# Side-chain replacements in a minibinder against a DUF5615 protein

The target is a bacterial DUF5615 domain-containing protein. Its binding site consists of an arginine-rich strand, the flanking loops and a neighbouring helical surface bearing acidic residues.

Target sequence: MKLLLDQGLPRSASTLLSAKGIDTIHVGEIGLSSAQDREILEKAGENGYVVVTLDADFHTLLAFTEAVYPSVIRIRIEGLRAEALTNLLVNTITECEQDLIEGSAVIIEPHRIRLRRLPLLNSI

Starting minibinder: NSPILVFLYISNGIIWIKIILDSEGRDQSLFFTDDPDKLDELLDRAREFLKKFPGREIKFYVIN

The predicted pose of the binder on its target:
Amino acid sequence: MKLLLDQGLPRSASTLLSAKGIDTIHVGEIGLSSAQDREILEKAGENGYVVVTLDADFHTLLAFTEAVYPSVIRIRIEGLRAEALTNLLVNTITECEQDLIEGSAVIIEPHRIRLRRLPLLNSI
Amino acid sequence: NSPILVFLYISNGIIWIKIILDSEGRDQSLFFTDDPDKLDELLDRAREFLKKFPGREIKFYVIN
Repeated sequence: MKLLLDQGLPRSASTLLSAKGIDTIHVGEIGLSSAQDREILEKAGENGYVVVTLDADFHTLLAFTEAVYPSVIRIRIEGLRAEALTNLLVNTITECEQDLIEGSAVIIEPHRIRLRRLPLLNSI
Repeated sequence: NSPILVFLYISNGIIWIKIILDSEGRDQSLFFTDDPDKLDELLDRAREFLKKFPGREIKFYVIN
């Protein structure tokens, strides 16, 4: 499993996550710092990344395109530093690994993780 | 309707309640705490969430 950290997440978290055995890159490492969300999703799908973001727009794009990949993890917790972010993602991936491999939209809140298997609108 | 599955367990020093709402596991909510003294609050969050699904059979499992 590989993670792609969106702009807005600390770049140092990619190093911390990689040190914990989770292959991780930041959009700034591959020239996507200014890319639109659609371009980031496309690159992640082509390269087998799970996108990690603070932004709701990725979930909206997954819903309206009826996409089955890539998986997206949205973090709805403010003020996370890189170490806390790293621990949160390690724990989330440990608990949700197979669902993330198969295609899921995940939202992390301070005391709750919500997970929906893709495509999002099929379950309405 | 398939039963709602509820799993209570510890992983990496964190107490988890995983709630699976459908037979294919497509819709899940996980509640958690890293503080054992907050177990009652964790259970209350899970209970409040489950009130959204009245009449559904619930199967509860403790996993060690």

The binder has 64 residues, so every higher residue number below belongs to the target. Its third strand and the preceding loop pair with the target strand through backbone hydrogen bonds, from R26, Q28 and L30 to target R117, L115 and I113, respectively. Its first two strands face target N91 and E95.

All structures and binding outcomes described here come from computation rather than experiment. Each round modifies the current lead, the best design so far, and is judged against it.

## Round 1: N1Q + D27E

Should N1Q + D27E be adopted, the target is predicted to be held more weakly. Binder position 1 makes no stable target contact in either form. E27, one methylene longer than aspartate, keeps the packing and salt bridge with target R116. The contacts do not explain the decline, and the starting design remains the current lead.

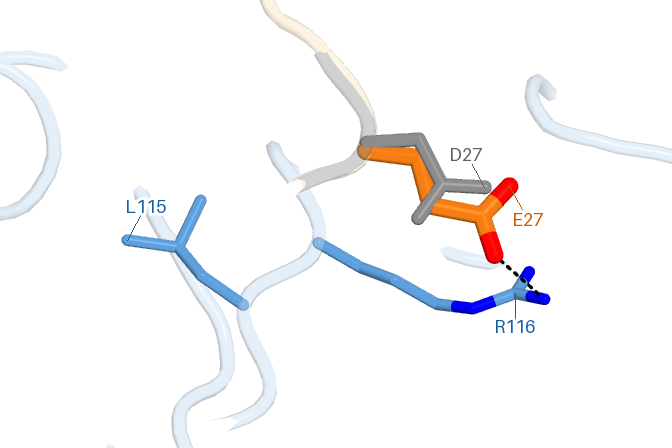
D27E beside target L115 and R116, with the old side chain gray, the new one orange and target residues blue. Only one of the repeated predictions is pictured each time, with dashes for its possible hydrogen bonds; the text counts only contacts that most of the models share.

## Round 2: W16I + D27N

Predicted binding after W16I + D27N is greatly reduced. In the current lead, W16 rests against target N91, E95 and I113, while D27 pairs with R116. The variant cannot be placed reliably on the target. A smaller side chain at 16 or the lost charge at 27 could be responsible, and the pair is discarded.

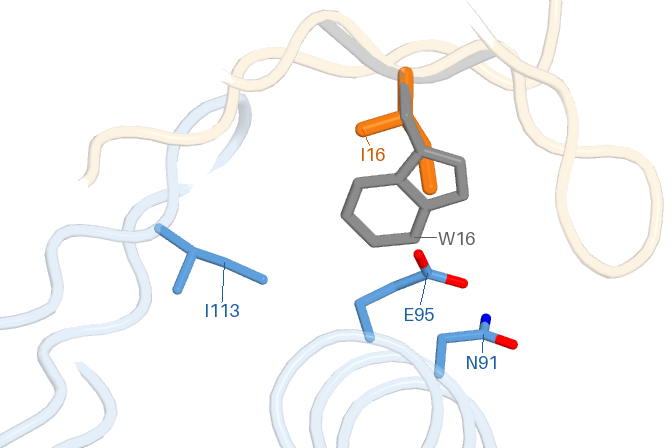
W16I, with the variant superimposed on the earlier pose, near target N91, E95 and I113.

## Round 3: K18R + S29E

K18R + S29E is flagged for a possible gain in predicted affinity. R18 keeps the lysine's hydrogen bond to the backbone of target E95 and adds a salt bridge to its side chain. Where S29 hydrogen-bonds to target R112, E29 forms salt bridges with R112, R114 and R116. Both replacements plausibly help by complementing local charge, although their shares cannot be separated. Both enter the current lead.

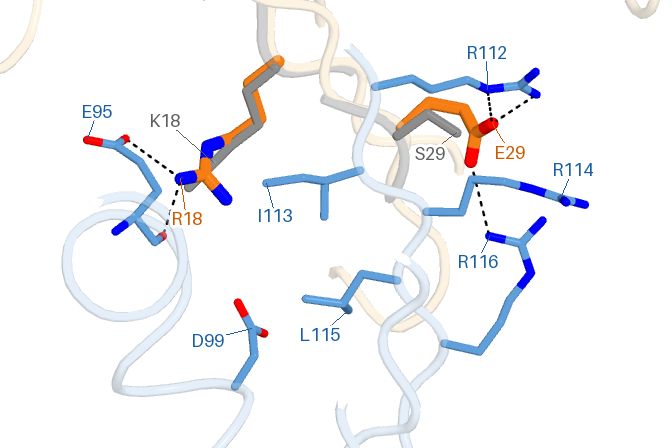
S29E and K18R with target residues including E95, R112, R114 and R116.

## Round 4: E29P + L30F

With E29P + L30F, the target is expected to be held far more weakly. No dependable complex emerges to compare with E29's salt bridges and L30's packing against target I113. Proline removes both a charge and a backbone amide hydrogen from the pairing strand, while phenylalanine may crowd its surroundings. Neither is kept.

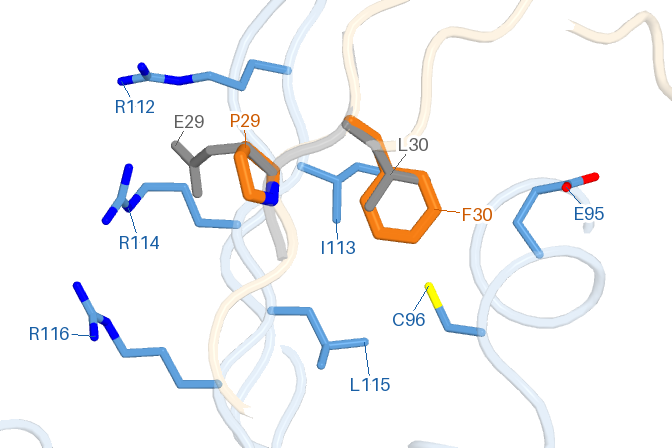
L30F and E29P near target E95, C96 and R112 through R116.

## Round 5: E29T + L30I

Modelled binding after E29T + L30I is tentatively reduced. I30 preserves leucine's backbone bond and packing with target I113. T29 lies against target R112 but lacks glutamate's salt bridges, and binder R18 also loses its bridge to E95. Poorer charge pairing is a likely explanation, and the current lead stands.

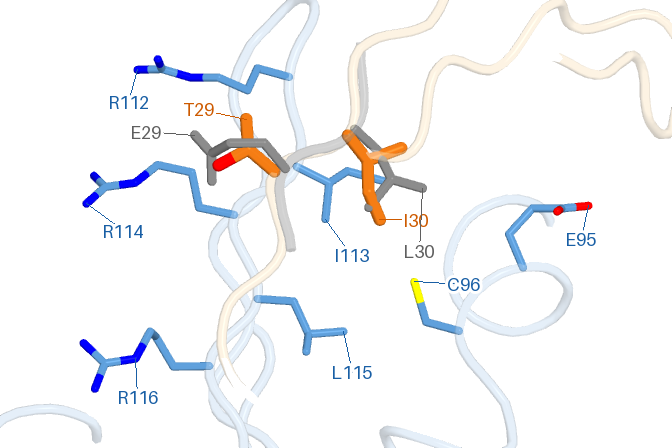
L30I and E29T with target residues including R112, I113, R114 and R116.

## Round 6: W16N + F49D

W16N + F49D is flagged for a large predicted loss of affinity. Tryptophan covers target E95 and I113, whereas N16 only grazes E95. D49 turns a marginal contact with target R112 into a salt bridge, but binder F32 loses its hydrogen bonds and packing with H111. The new ion pair apparently cannot offset making two aromatic positions small and polar, and the variant is dropped.

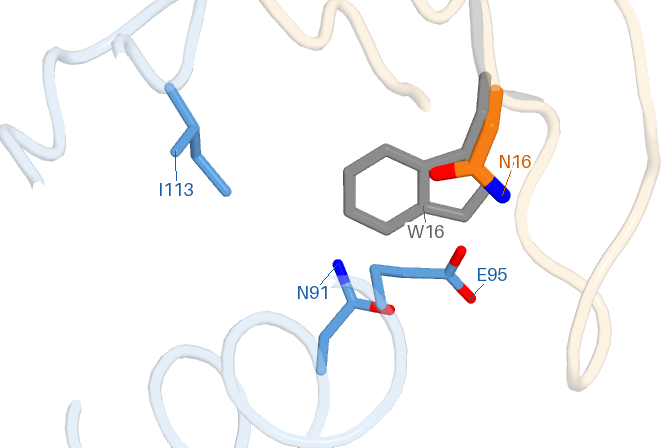
W16N beside target N91, E95 and I113.

## Round 7: E29P + F32M

Should E29P + F32M be adopted, a far weaker hold on the target is predicted. In the current lead, E29 engages the target arginines, and F32 bonds to the H111 backbone while lying across H111, R112 and I113. The variant has no reliable placement. Proline may distort the strand, but methionine's effect is not isolated, and both are set aside.

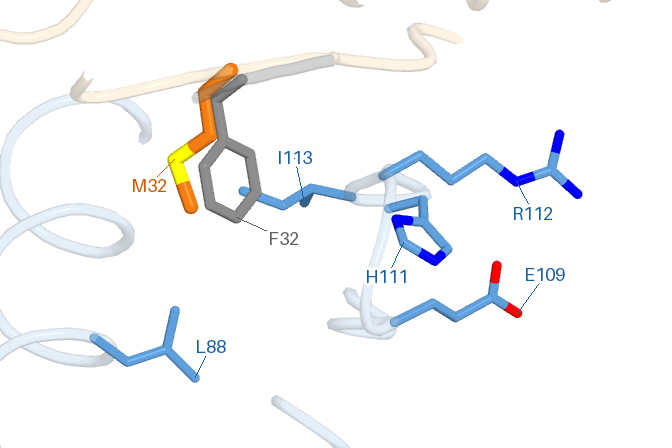
F32M near target L88, E109, H111, R112 and I113.

## Round 8: L30E + K52W

Computed binding after L30E + K52W is sharply reduced. The binder adopts a different pose, in which neither new residue keeps a stable target contact. L30's backbone bond and packing with target I113 are gone, as is the potentially repulsive approach of K52 to R112. A carboxylate probably fits poorly between nonpolar I113 and acidic E95, although the tryptophan may also contribute. The current lead is retained.

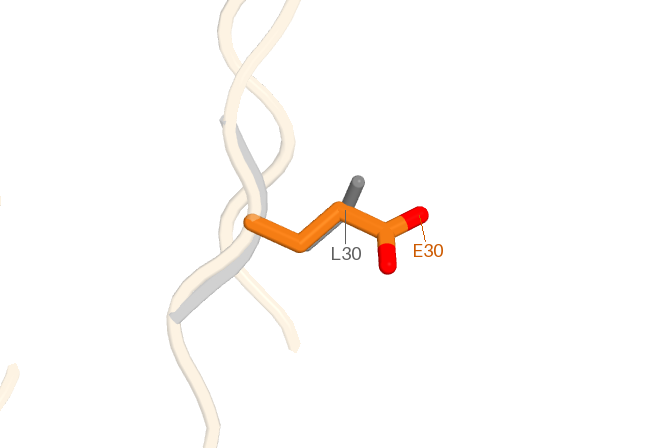
L30E, with the old binder superimposed on the new pose and no target residue near enough to draw.

## Round 9: L30F + F32P

The prediction flags L30F + F32P for a large affinity loss. Both original residues pair with the target backbone, L30 at I113 and F32 at H111, and the variant yields no trustworthy arrangement. Proline cannot donate a backbone hydrogen bond and removes the aromatic ring at 32, which may loosen this end of the strand. Added bulk at 30 could also matter, and neither replacement is carried forward.

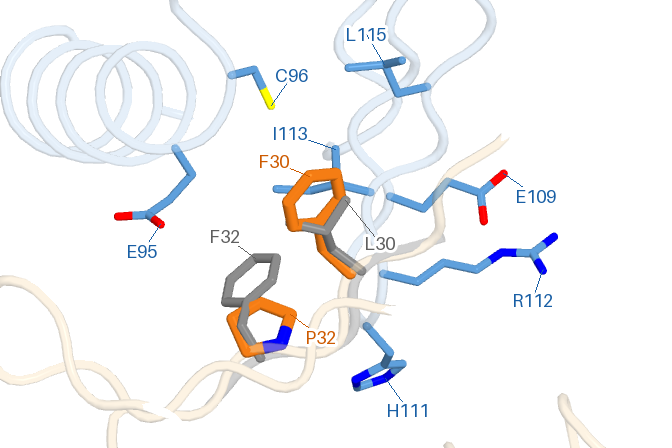
L30F and F32P with target residues including C96, H111, R112 and I113.

## Round 10: Y9R + L30V

With Y9R + L30V, the target is expected to be held about as tightly as before. R9 exchanges tyrosine's hydrogen bond and packing with target E95 for a salt bridge, while binder S11 loses its hydrogen bond to that residue. V30 maintains the backbone bond and packing with I113. Gains and losses seem to cancel, so the current lead is unchanged.

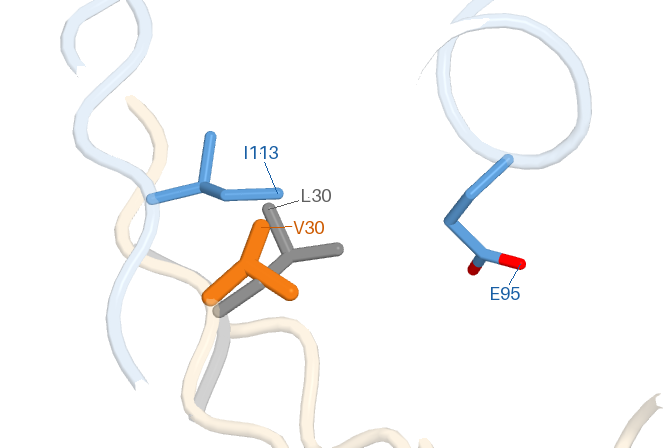
L30V beside target E95 and I113.

## Round 11: W16I + L30I

Predicted binding after W16I + L30I is greatly improved. I16 still touches target E95 but gives up tryptophan's contact with I113, while I30 keeps leucine's interactions there. Binder E29 gains packing against R112, K52 no longer sits close to that like charge, and R45 loses a hydrogen bond to H111.

These shifts hardly explain so large a gain, though isoleucine's preference for strands may steady the sheet. Both replacements join the current lead. Their success together points suspicion at D27N in round 2 and E29T in round 5, without proving either responsible.

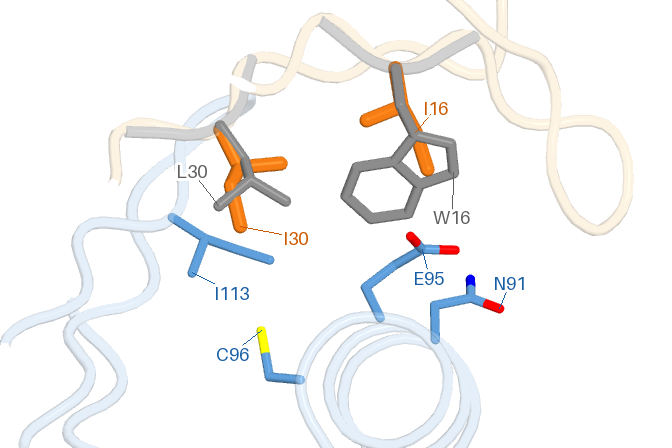
L30I and W16I near target N91, E95, C96 and I113.

## Round 12: R26E + F32Q

R26E + F32Q is flagged for a steep fall in computed affinity. R26 lies against target R117 and hydrogen-bonds to its backbone, while F32 covers H111 through I113 at the opposite end of the paired strand. No convincing complex is found for the variant. Reversing a charge at one end and removing a ring at the other may loosen either anchor, and the pair is rejected.

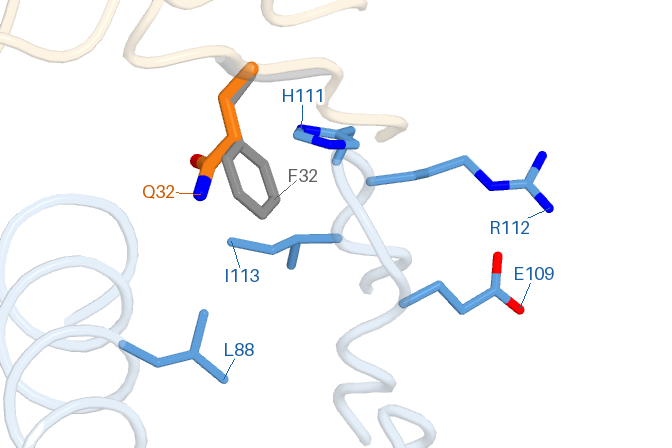
F32Q, with the variant superimposed on the earlier pose, near target residues including H111, R112 and I113.

## Round 13: D27N + E29T

Should D27N + E29T be adopted, the target is predicted to be held much more weakly. The replacements neutralize D27, which bridges to target R116, and E29, which now bridges to R112 and R114. The binder's position becomes uncertain. Together with rounds 2 and 5, this suggests that the arginine row needs acidic partners, and the current lead keeps both.

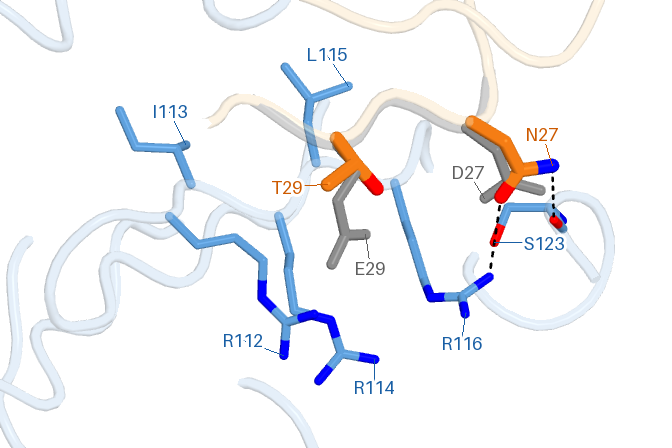
E29T and D27N near target R112 through R116 and S123.

## Round 14: I14L + E41K

Modelled binding after I14L + E41K is tentatively improved. L14 sits against target N91 as isoleucine does, and position 41, on the binder helix, has no persistent target contact with either charge. The contacts leave the gain unexplained, and neither replacement can be credited alone. Both pass into the current lead.

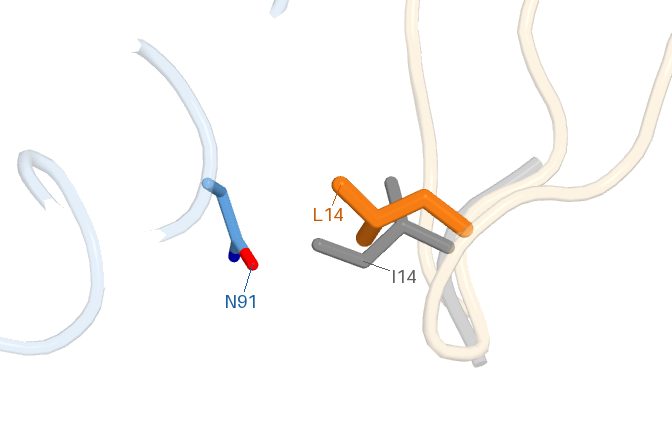
I14L beside target N91.

## Round 15: R18N + R45Q

The calculation flags R18N + R45Q for a large affinity loss. N18 loses arginine's salt bridge and hydrogen bond with target E95, and Q45 loses its packing against H111. The shorter, neutral side chains probably cannot reach these partners, and a new hydrogen bond from binder N12 to target T94 appears insufficient to compensate. Both arginines stay.

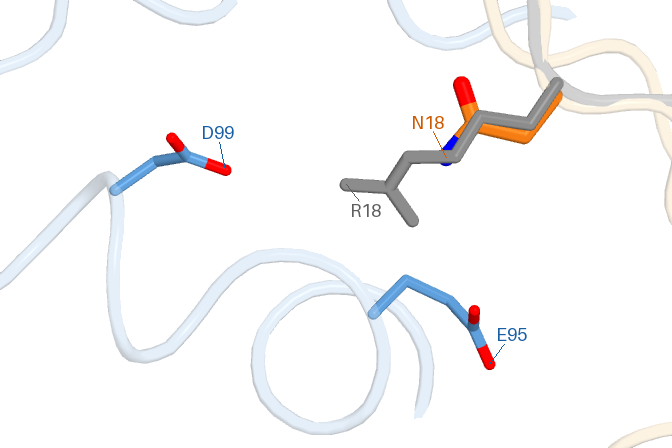
R18N near target E95 and D99.

## Round 16: I30L + F32L

With I30L + F32L, the predicted hold on the target is about equally tight. L30 keeps the backbone bond to target I113 but shifts its packing to E95. L32 retains backbone pairing with H111 and contact with R112 and I113, while giving up the ring's packing against P110 and H111. Nonpolar residues that preserve strand pairing seem adequate here, and the current lead stands.

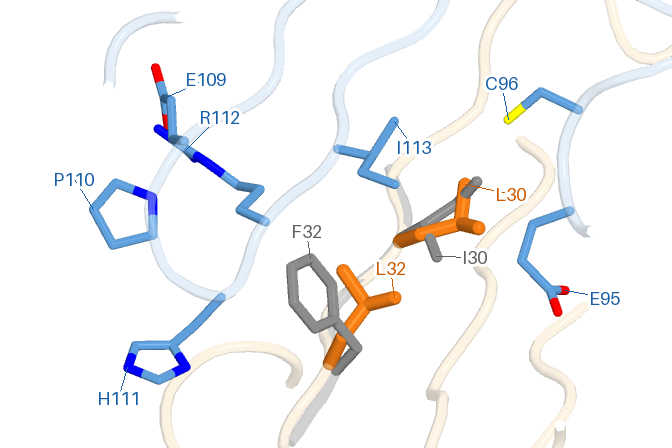
F32L and I30L near target E95, C96 and E109 through I113.

## The final design and what the target favors

The best design is that of round 14, carrying I14L + W16I + K18R + S29E + L30I + E41K. It is predicted to bind far better than the starting design, and its interface is modelled with confidence.

Final sequence: NSPILVFLYISNGLIIIRIILDSEGRDQEIFFTDDPDKLDKLLDRAREFLKKFPGREIKFYVIN

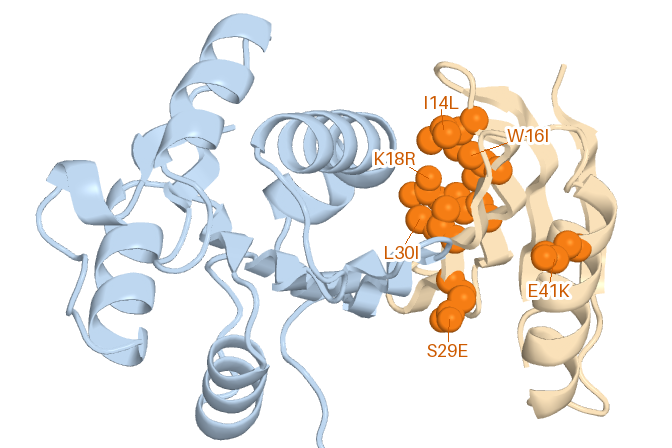
The final complex, with the target pale blue, the binder pale orange and side chains that differ from the start as orange spheres.

The predictions favor a binder strand paired with the target backbone through positions 26, 28, 30 and 32. Acidic D27 and E29 complement target R112, R114 and R116. Position 30 suits a branched aliphatic residue beside target I113, and position 32 suits phenylalanine, with leucine tolerated alongside L30. Against the target helix, the preferred design surrounds E95 with Y9, S11 and a long, positive R18, and supplies packing through L14 and I16, the latter favored together with I30. Binder R26 and R45 rest against target R117 and H111.

The predictions disfavor variants that put proline in the pairing strand, neutralize its acids, place polar residues at 16, 30 or 32, or shorten and neutralize R18 and R45 together. Because replacements come in pairs throughout, each single-position preference remains an inference.